# Shaping a nanobody against the copper resistance protein CopZ

A surface where a helix lies beside a β-strand poses a mixed chemical problem: a partner must cover nonpolar side chains, accommodate charged ones and replace the water that hydrogen-bonds to exposed backbone. The bacterial copper resistance protein CopZ presented such a site to a nanobody.

Target sequence: MSTTQKTLHVKGMSCGNCAKHVEKAVGALEGVETVAVVLDKEQVTVAFRDDATTLDAISKAIVDADYEVVGEIEG

Starting nanobody: DVQLVESGGGLVQPGGSLRLSCAASGFTFSTYDMGWFRQAPGKEREFIGAISPSGRLLFYAVSEWGRFTISRDNSKNTLYLQMNSLRPEDTAVYYCAALDDGPPDYEYAYDYWGQGTLVTVSS

Structure prediction before any mutation:
């Protein structure tokens, strides 16, 4: 079983309810196991199964919820 | 007769780790967002983080990202806070709280509160 963790820079999450909307949108995707948001860092960290979803699908879900994905933050 | 009972607090040296537990009863734990807050002496209560009913969605305050991890076990009606790399500034009474609906970082939105467990970080 392969779980991948990636962090995305996401703009527009200025409040708890805004971040909650992003979390719900990403969490609805099959294969996403956890979604963690750090409010003031504009960061969304997702743990997902590589065989069930992709980072592109996760990014699209965030954009479809009306937030901007700037890109991946690499460690 | 809703109850949230925190445990696991105590004295720990800087750099140490502690795991807090919050045992819940009297409500349907698995349907609530759960949050952790803390209050240091002379300061206002501050938000640490929250976790969704399923345990899959997590929300953290910026100051504690990377050191603290929230989890829950719905089969045991228990909320957890794993604290690593503790500093003297983490000394506070730690509270768990239950949220039916609302912003997870707003303490007055929370419906139920525990009485707190004291964590002291001192050499």
């Amino acid at each position: 079983m392969s779980t991948t963790q990636k962090t995305l820079h996401v703009k527009g999450m200025s409040c708890g309810n805004c971040a909650k909307h992003v979390e719900k949108a990403v969490g609805a995707l099959e294969g996403v196991e956890t979604v963690a948001v750090v409010l003031d860092k504009e960061q969304v960290t997702v743990a997902f199964r590589d065989d069930a979803t992709t980072l592109d699908a996760i990014s699209k879900a965030i954009v479809d919820a009306d937030y901007e994905v700037v890109g991946e933050i690499e460690g | 007769d809703v109850q949230l009972v925190e445990s696991g607090g105590g004295l720990v040296q800087p750099g140490g780790s502690l795991r807090l537990s919050c045992a819940a009863s009297g409500f349907t734990f698995s349907t609530y967002d759960m949050g952790w807050f803390r209050q240091a002496p002379g300061k206002e209560r501050e938000f640490i983080g929250a976790i969704s009913p399923s345990g899959r969605l997590l929300f953290y305050a910026v100051s504690e990202w990377g050191r603290f991890t929230i989890s829950r076990d719905n089969s045991k009606n228990t909320l957890y806070l794993q604290m690593n790399s503790l500093r003297p500034e983490d000394t506070a009474v730690y509270y768990c709280a239950a949220l039916d609906d609302g912003p997870p970082d707003y303490e007055y939105a929370y419906d139920y509160w525990g009485q707190g467990t004291l964590v002291t970080v001192s050499s």

All structures and binding effects were computed rather than measured, and may be mistaken. Numbering is sequential along each chain and follows no antibody scheme.

Initially, the binder's CDR2 loop paired with the backbone of target Val35 and Val37, while binder Asp33 formed a salt bridge with target Lys20 on the helix. Each variant was made from, and compared with, the best design so far, called the parent.

## Leu57Phe + Pro104Leu

Leu57Phe + Pro104Leu rendered the binder more potent in predicted binding. In CDR2, Phe57 kept target Glu23 and Val35 but exchanged Lys24 for Ala19 and Val37. In CDR3, Leu104 lay against target Lys20, whereas proline had touched Gly16. Either replacement could have supplied the gain, and both were carried forward.

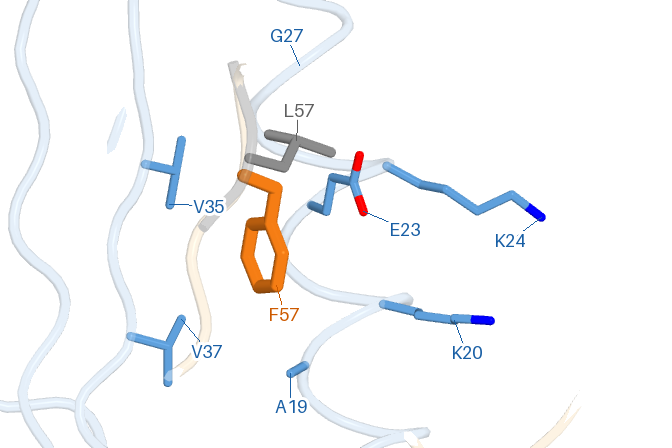
Leu57Phe near target Ala19, Glu23, Val35 and Val37, with the old side chain gray, the new one orange and target residues blue. Dashes in these pictures mark polar contacts in a single prediction; the text follows the consensus of the predictions, so the two can differ.

## Phe57Leu

The Phe57Leu variant was expected to bind more tightly than the parent, and replaced it. The restored leucine traded target Val37 for Lys20, and binder Arg56 gained a salt bridge to target Glu23, perhaps helped by its smaller neighbor. Only Pro104Leu now differed from the start, so it accounted for the net improvement.

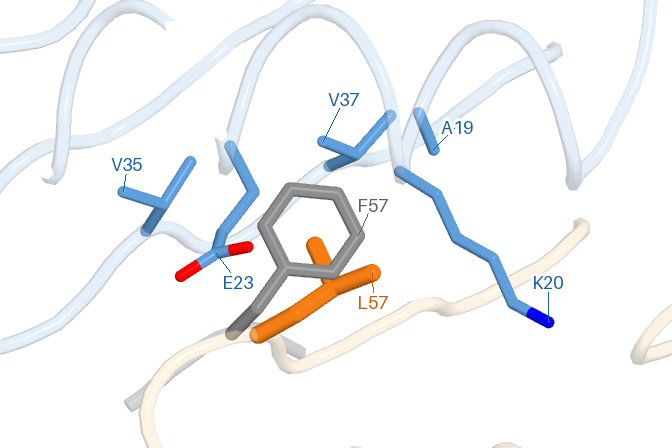
Phe57Leu among target Ala19, Lys20, Glu23, Val35 and Val37.

## Leu58Asn + Leu104Trp

What Leu58Asn + Leu104Trp did to predicted binding was weaken it greatly. Asn58 preserved the strand pairing and Trp104 reached target Glu23, but binder Arg56 lost its salt bridge to that glutamate. The bulky indole may have disturbed the ion pair, or asparagine may have suited target Ala36 poorly. Neither was kept.

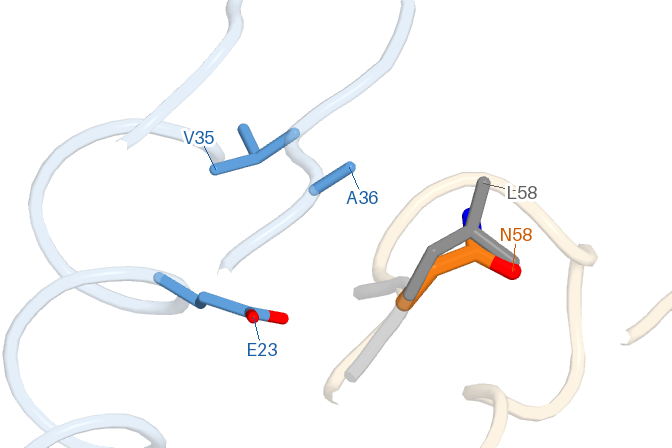
Leu58Asn beside target Glu23, Val35 and Ala36.

## Arg56Tyr + Leu58Asp

Arg56Tyr + Leu58Asp rendered the modelled binder far less potent, and the parent stood. No reliable bound structure emerged. The pair removed the charge facing target Glu23 and put a carboxylate where leucine had covered target Ala36, both plausible costs.

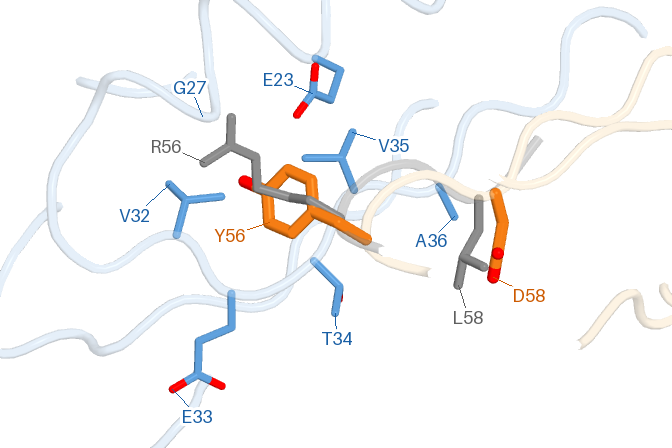
Arg56Tyr + Leu58Asp with target Glu23, Gly27 and Val32 through Ala36.

## Leu104Asn

The Leu104Asn variant was predicted to bind far less tightly than the parent, and was dropped. It could not be placed on the target with confidence. Leucine had probably covered the methylene groups of target Lys20, a task ill suited to a polar amide.

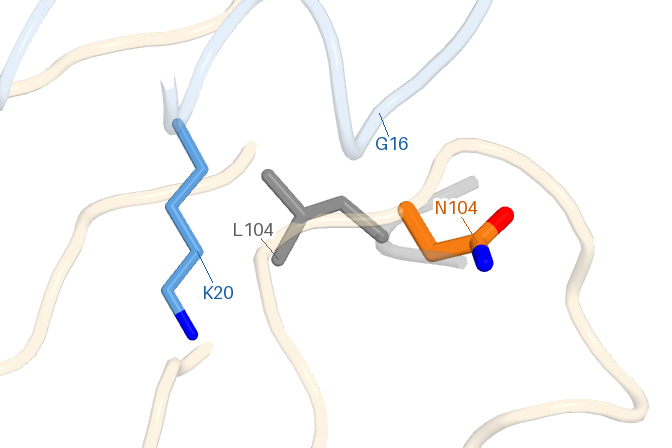
Leu104Asn near target Gly16 and Lys20.

## Arg56Lys + Leu57Asn

The computed effect of Arg56Lys + Leu57Asn was to weaken binding sharply, and neither was retained. The bound arrangement was uncertain. Lysine kept the charge but lacked arginine's reach and branched hydrogen-bond donors, while asparagine replaced a nonpolar group that had rested against the target helix. Either could have been responsible.

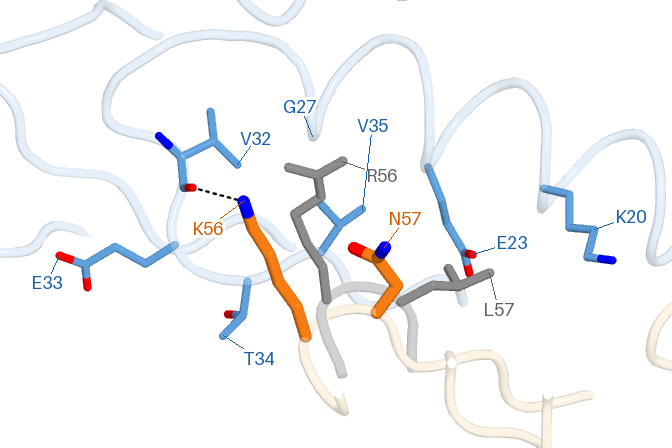
Arg56Lys + Leu57Asn near target Lys20, Glu23, Gly27 and Val35.

## Asp33Gln

Asp33Gln rendered the binder less potent in the prediction, so aspartate stayed. This CDR1 position lost its salt bridge to target Lys20, and glutamine found no lasting contact instead. The negative charge therefore seemed to matter.

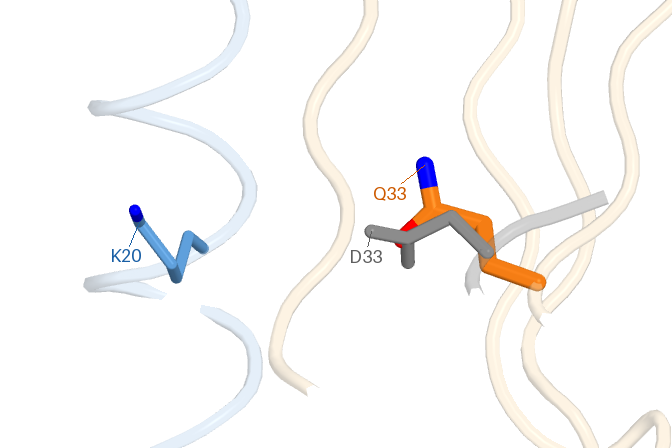
Binder Asp33Gln with target Lys20.

## Tyr106Asp

The Tyr106Asp variant was expected to bind about as well as the parent, and was not adopted. Neither side chain at this CDR3 position engaged the target consistently, which probably explained why so large a chemical change was tolerated.

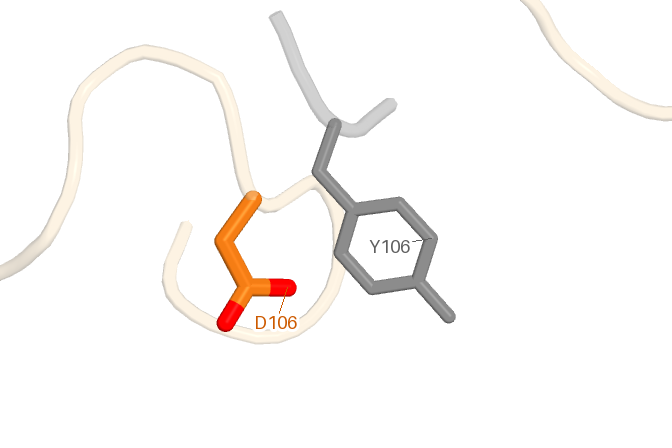
Tyr106Asp, with no target residue near enough to be drawn.

## Arg56Tyr

What Arg56Tyr alone did to modelled binding was weaken it severely, leaving no dependable complex. Arginine, which was retained, had paired with target Glu23, hydrogen-bonded to the backbone of target Gly27 and lain along target Glu33 and Thr34. A rigid, neutral phenol presumably could not do all this.

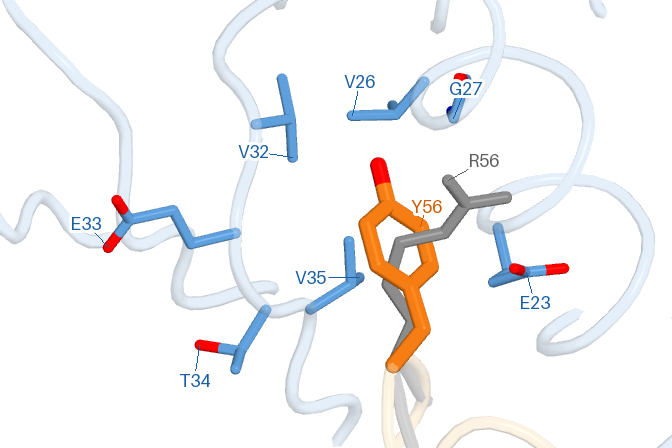
Arg56Tyr near target Glu23, Gly27 and Val32 through Val35.

## Arg56Ile + Leu58Trp

Arg56Ile + Leu58Trp left the binder far less potent by prediction, and both were discarded. With no trustworthy structure, the cause remained an inference. Losing arginine fitted the earlier results at that position, but a bulky tryptophan beside target Ala36 might also have contributed.

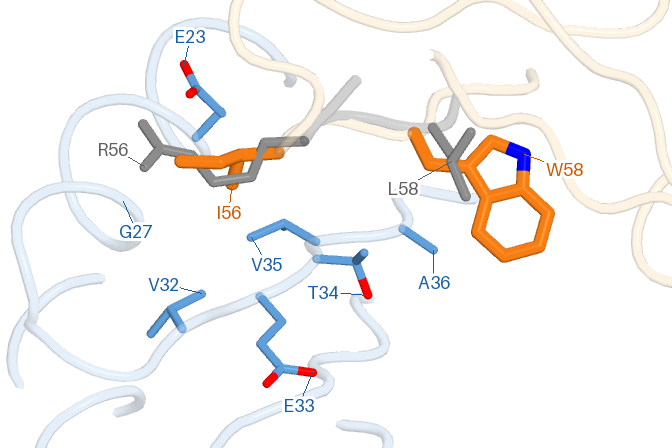
Arg56Ile + Leu58Trp near target Glu23, Gly27, Val35 and Ala36.

## Leu58Ile

The Leu58Ile variant was predicted to bind about as tightly as the parent, which kept its place. Isoleucine retained the backbone hydrogen bonds to target Val35 and Val37 and the contact with Ala36. Either aliphatic isomer apparently served.

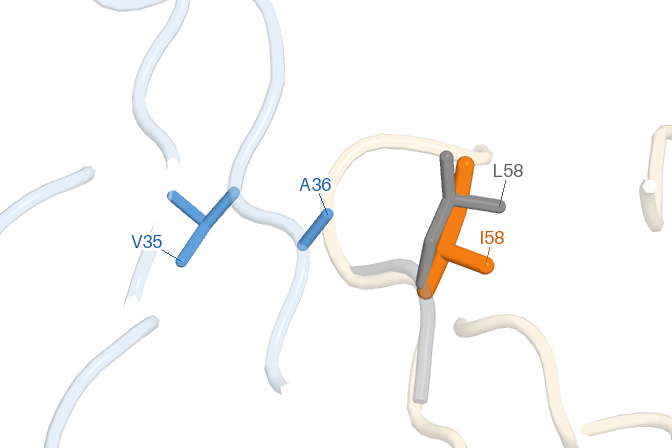
Leu58Ile beside target Val35 and Ala36.

## Thr31Ala + Pro103Asn

What Thr31Ala + Pro103Asn did to predicted binding was strengthen it, and both entered the parent. Binder position 31 in CDR1 made no persistent contact before or after. In CDR3, where proline had also made none, Asn103 touched target Cys15 and Asn17 and hydrogen-bonded to the backbone of target Gly16 and Asn17. An amide suited to the exposed start of the helix was the likelier cause, though it was not tested alone.

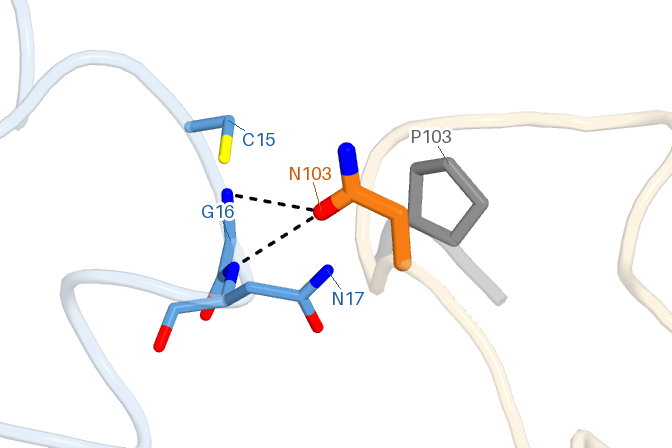
Pro103Asn with target Cys15, Gly16 and Asn17.

## Ser52Gly + Phe59Tyr

Ser52Gly + Phe59Tyr rendered the modelled binder more potent, and both CDR2 replacements were kept. Tyr59 preserved the ring's contacts with target Cys15, Gly16, Ala19, Val37 and Leu39, and added a hydrogen bond to the Gly16 backbone. Its hydroxyl offered a plausible explanation. Neither residue at binder position 52 held a contact, but an indirect benefit from glycine remained possible.

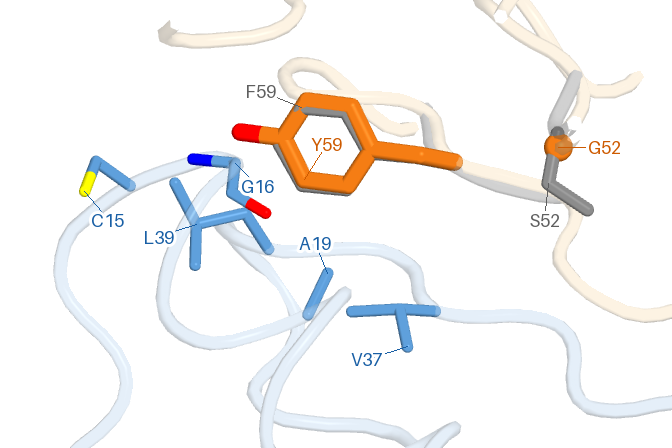
Ser52Gly + Phe59Tyr with target Cys15, Gly16, Ala19, Val37 and Leu39.

## Gly102Ser + Leu104Ser

The Gly102Ser + Leu104Ser variant was expected to bind less tightly than the parent, and was set aside. Binder position 102 lost its backbone hydrogen bond to target Lys20, and Ser104 still touched that lysine but offered less nonpolar surface. Between them, Asn103 lost its hold on target Cys15 and Gly16. New contacts, including a bond from its backbone to target Lys20, apparently did not compensate.

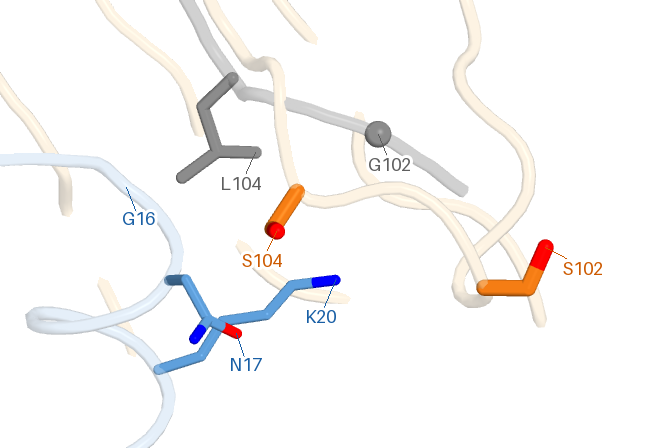
Gly102Ser + Leu104Ser near target Gly16, Asn17 and Lys20, with the old binder laid onto the new pose.

## Tyr59Phe + Asn103Pro

The computed effect of Tyr59Phe + Asn103Pro was to weaken binding greatly, so the parent remained. Both reversions removed a hydrogen bond to the backbone of target Gly16, and proline also gave up target Cys15. Since binder Ala31 and Gly52 were still present, this supported the value of Tyr59 and Asn103 together without separating them.

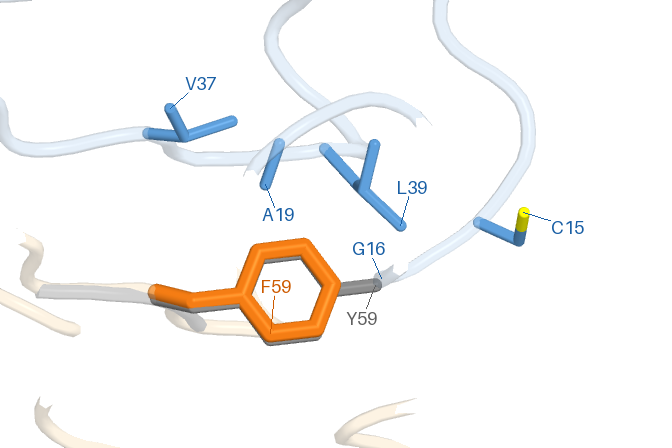
Tyr59Phe among target Cys15, Gly16, Ala19, Val37 and Leu39.

## Gly55Asn + Leu57His

Gly55Asn + Leu57His rendered the binder far less potent in predicted binding, and neither was adopted. No convincing complex was obtained. Histidine put a polar ring where leucine had met target Ala19, Lys20 and Glu23. Binder Gly55 had made no stable contact, although replacing it could have strained CDR2.

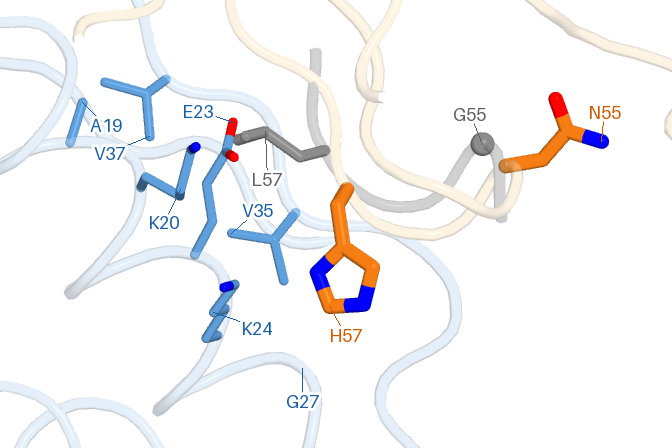
Gly55Asn + Leu57His near target Ala19, Lys20, Glu23 and Lys24.

## Thr31Ala + Ser52Gly + Phe59Tyr + Pro103Asn + Pro104Leu

The best design carried these five replacements. It was predicted to bind far better than the starting nanobody, through a confidently modelled interface.

Final sequence: DVQLVESGGGLVQPGGSLRLSCAASGFTFSAYDMGWFRQAPGKEREFIGAIGPSGRLLYYAVSEWGRFTISRDNSKNTLYLQMNSLRPEDTAVYYCAALDDGNLDYEYAYDYWGQGTLVTVSS

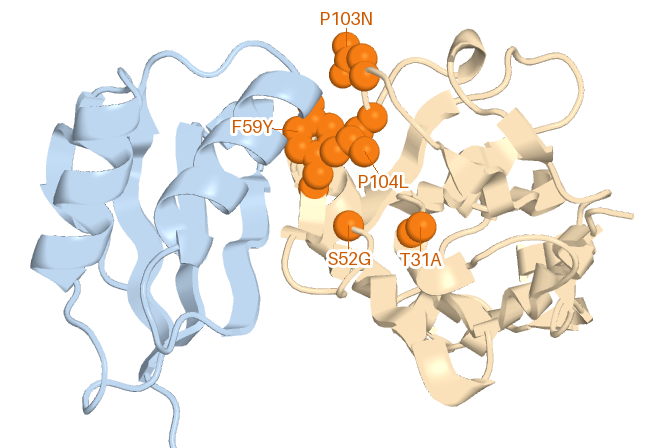
The whole final complex, with the target pale blue, the binder pale orange and side chains that differ from the start as orange spheres.

The predictions favored a binder whose backbone, at positions 56, 58, 60 and 61, paired with the target from Val35 to Asp40. They favored complementary charges at the helix, with binder Asp33 facing target Lys20 and binder Arg56 facing target Glu23. Medium aliphatic side chains suited the nearby surfaces: leucine at binder positions 57 and 104, and leucine or isoleucine at 58. At the start of the helix, they preferred binder Tyr59 and Asn103 together, combining aromatic packing with hydrogen bonds to target Gly16.

The clearest changes to avoid were those predicted to hurt on their own: Asp33Gln, Arg56Tyr and Leu104Asn. Polar residues at binder positions 57 or 58, tryptophan at 58 or 104, and loss of Gly55 or Gly102 also accompanied weaker predicted binding, but were tested only alongside other replacements.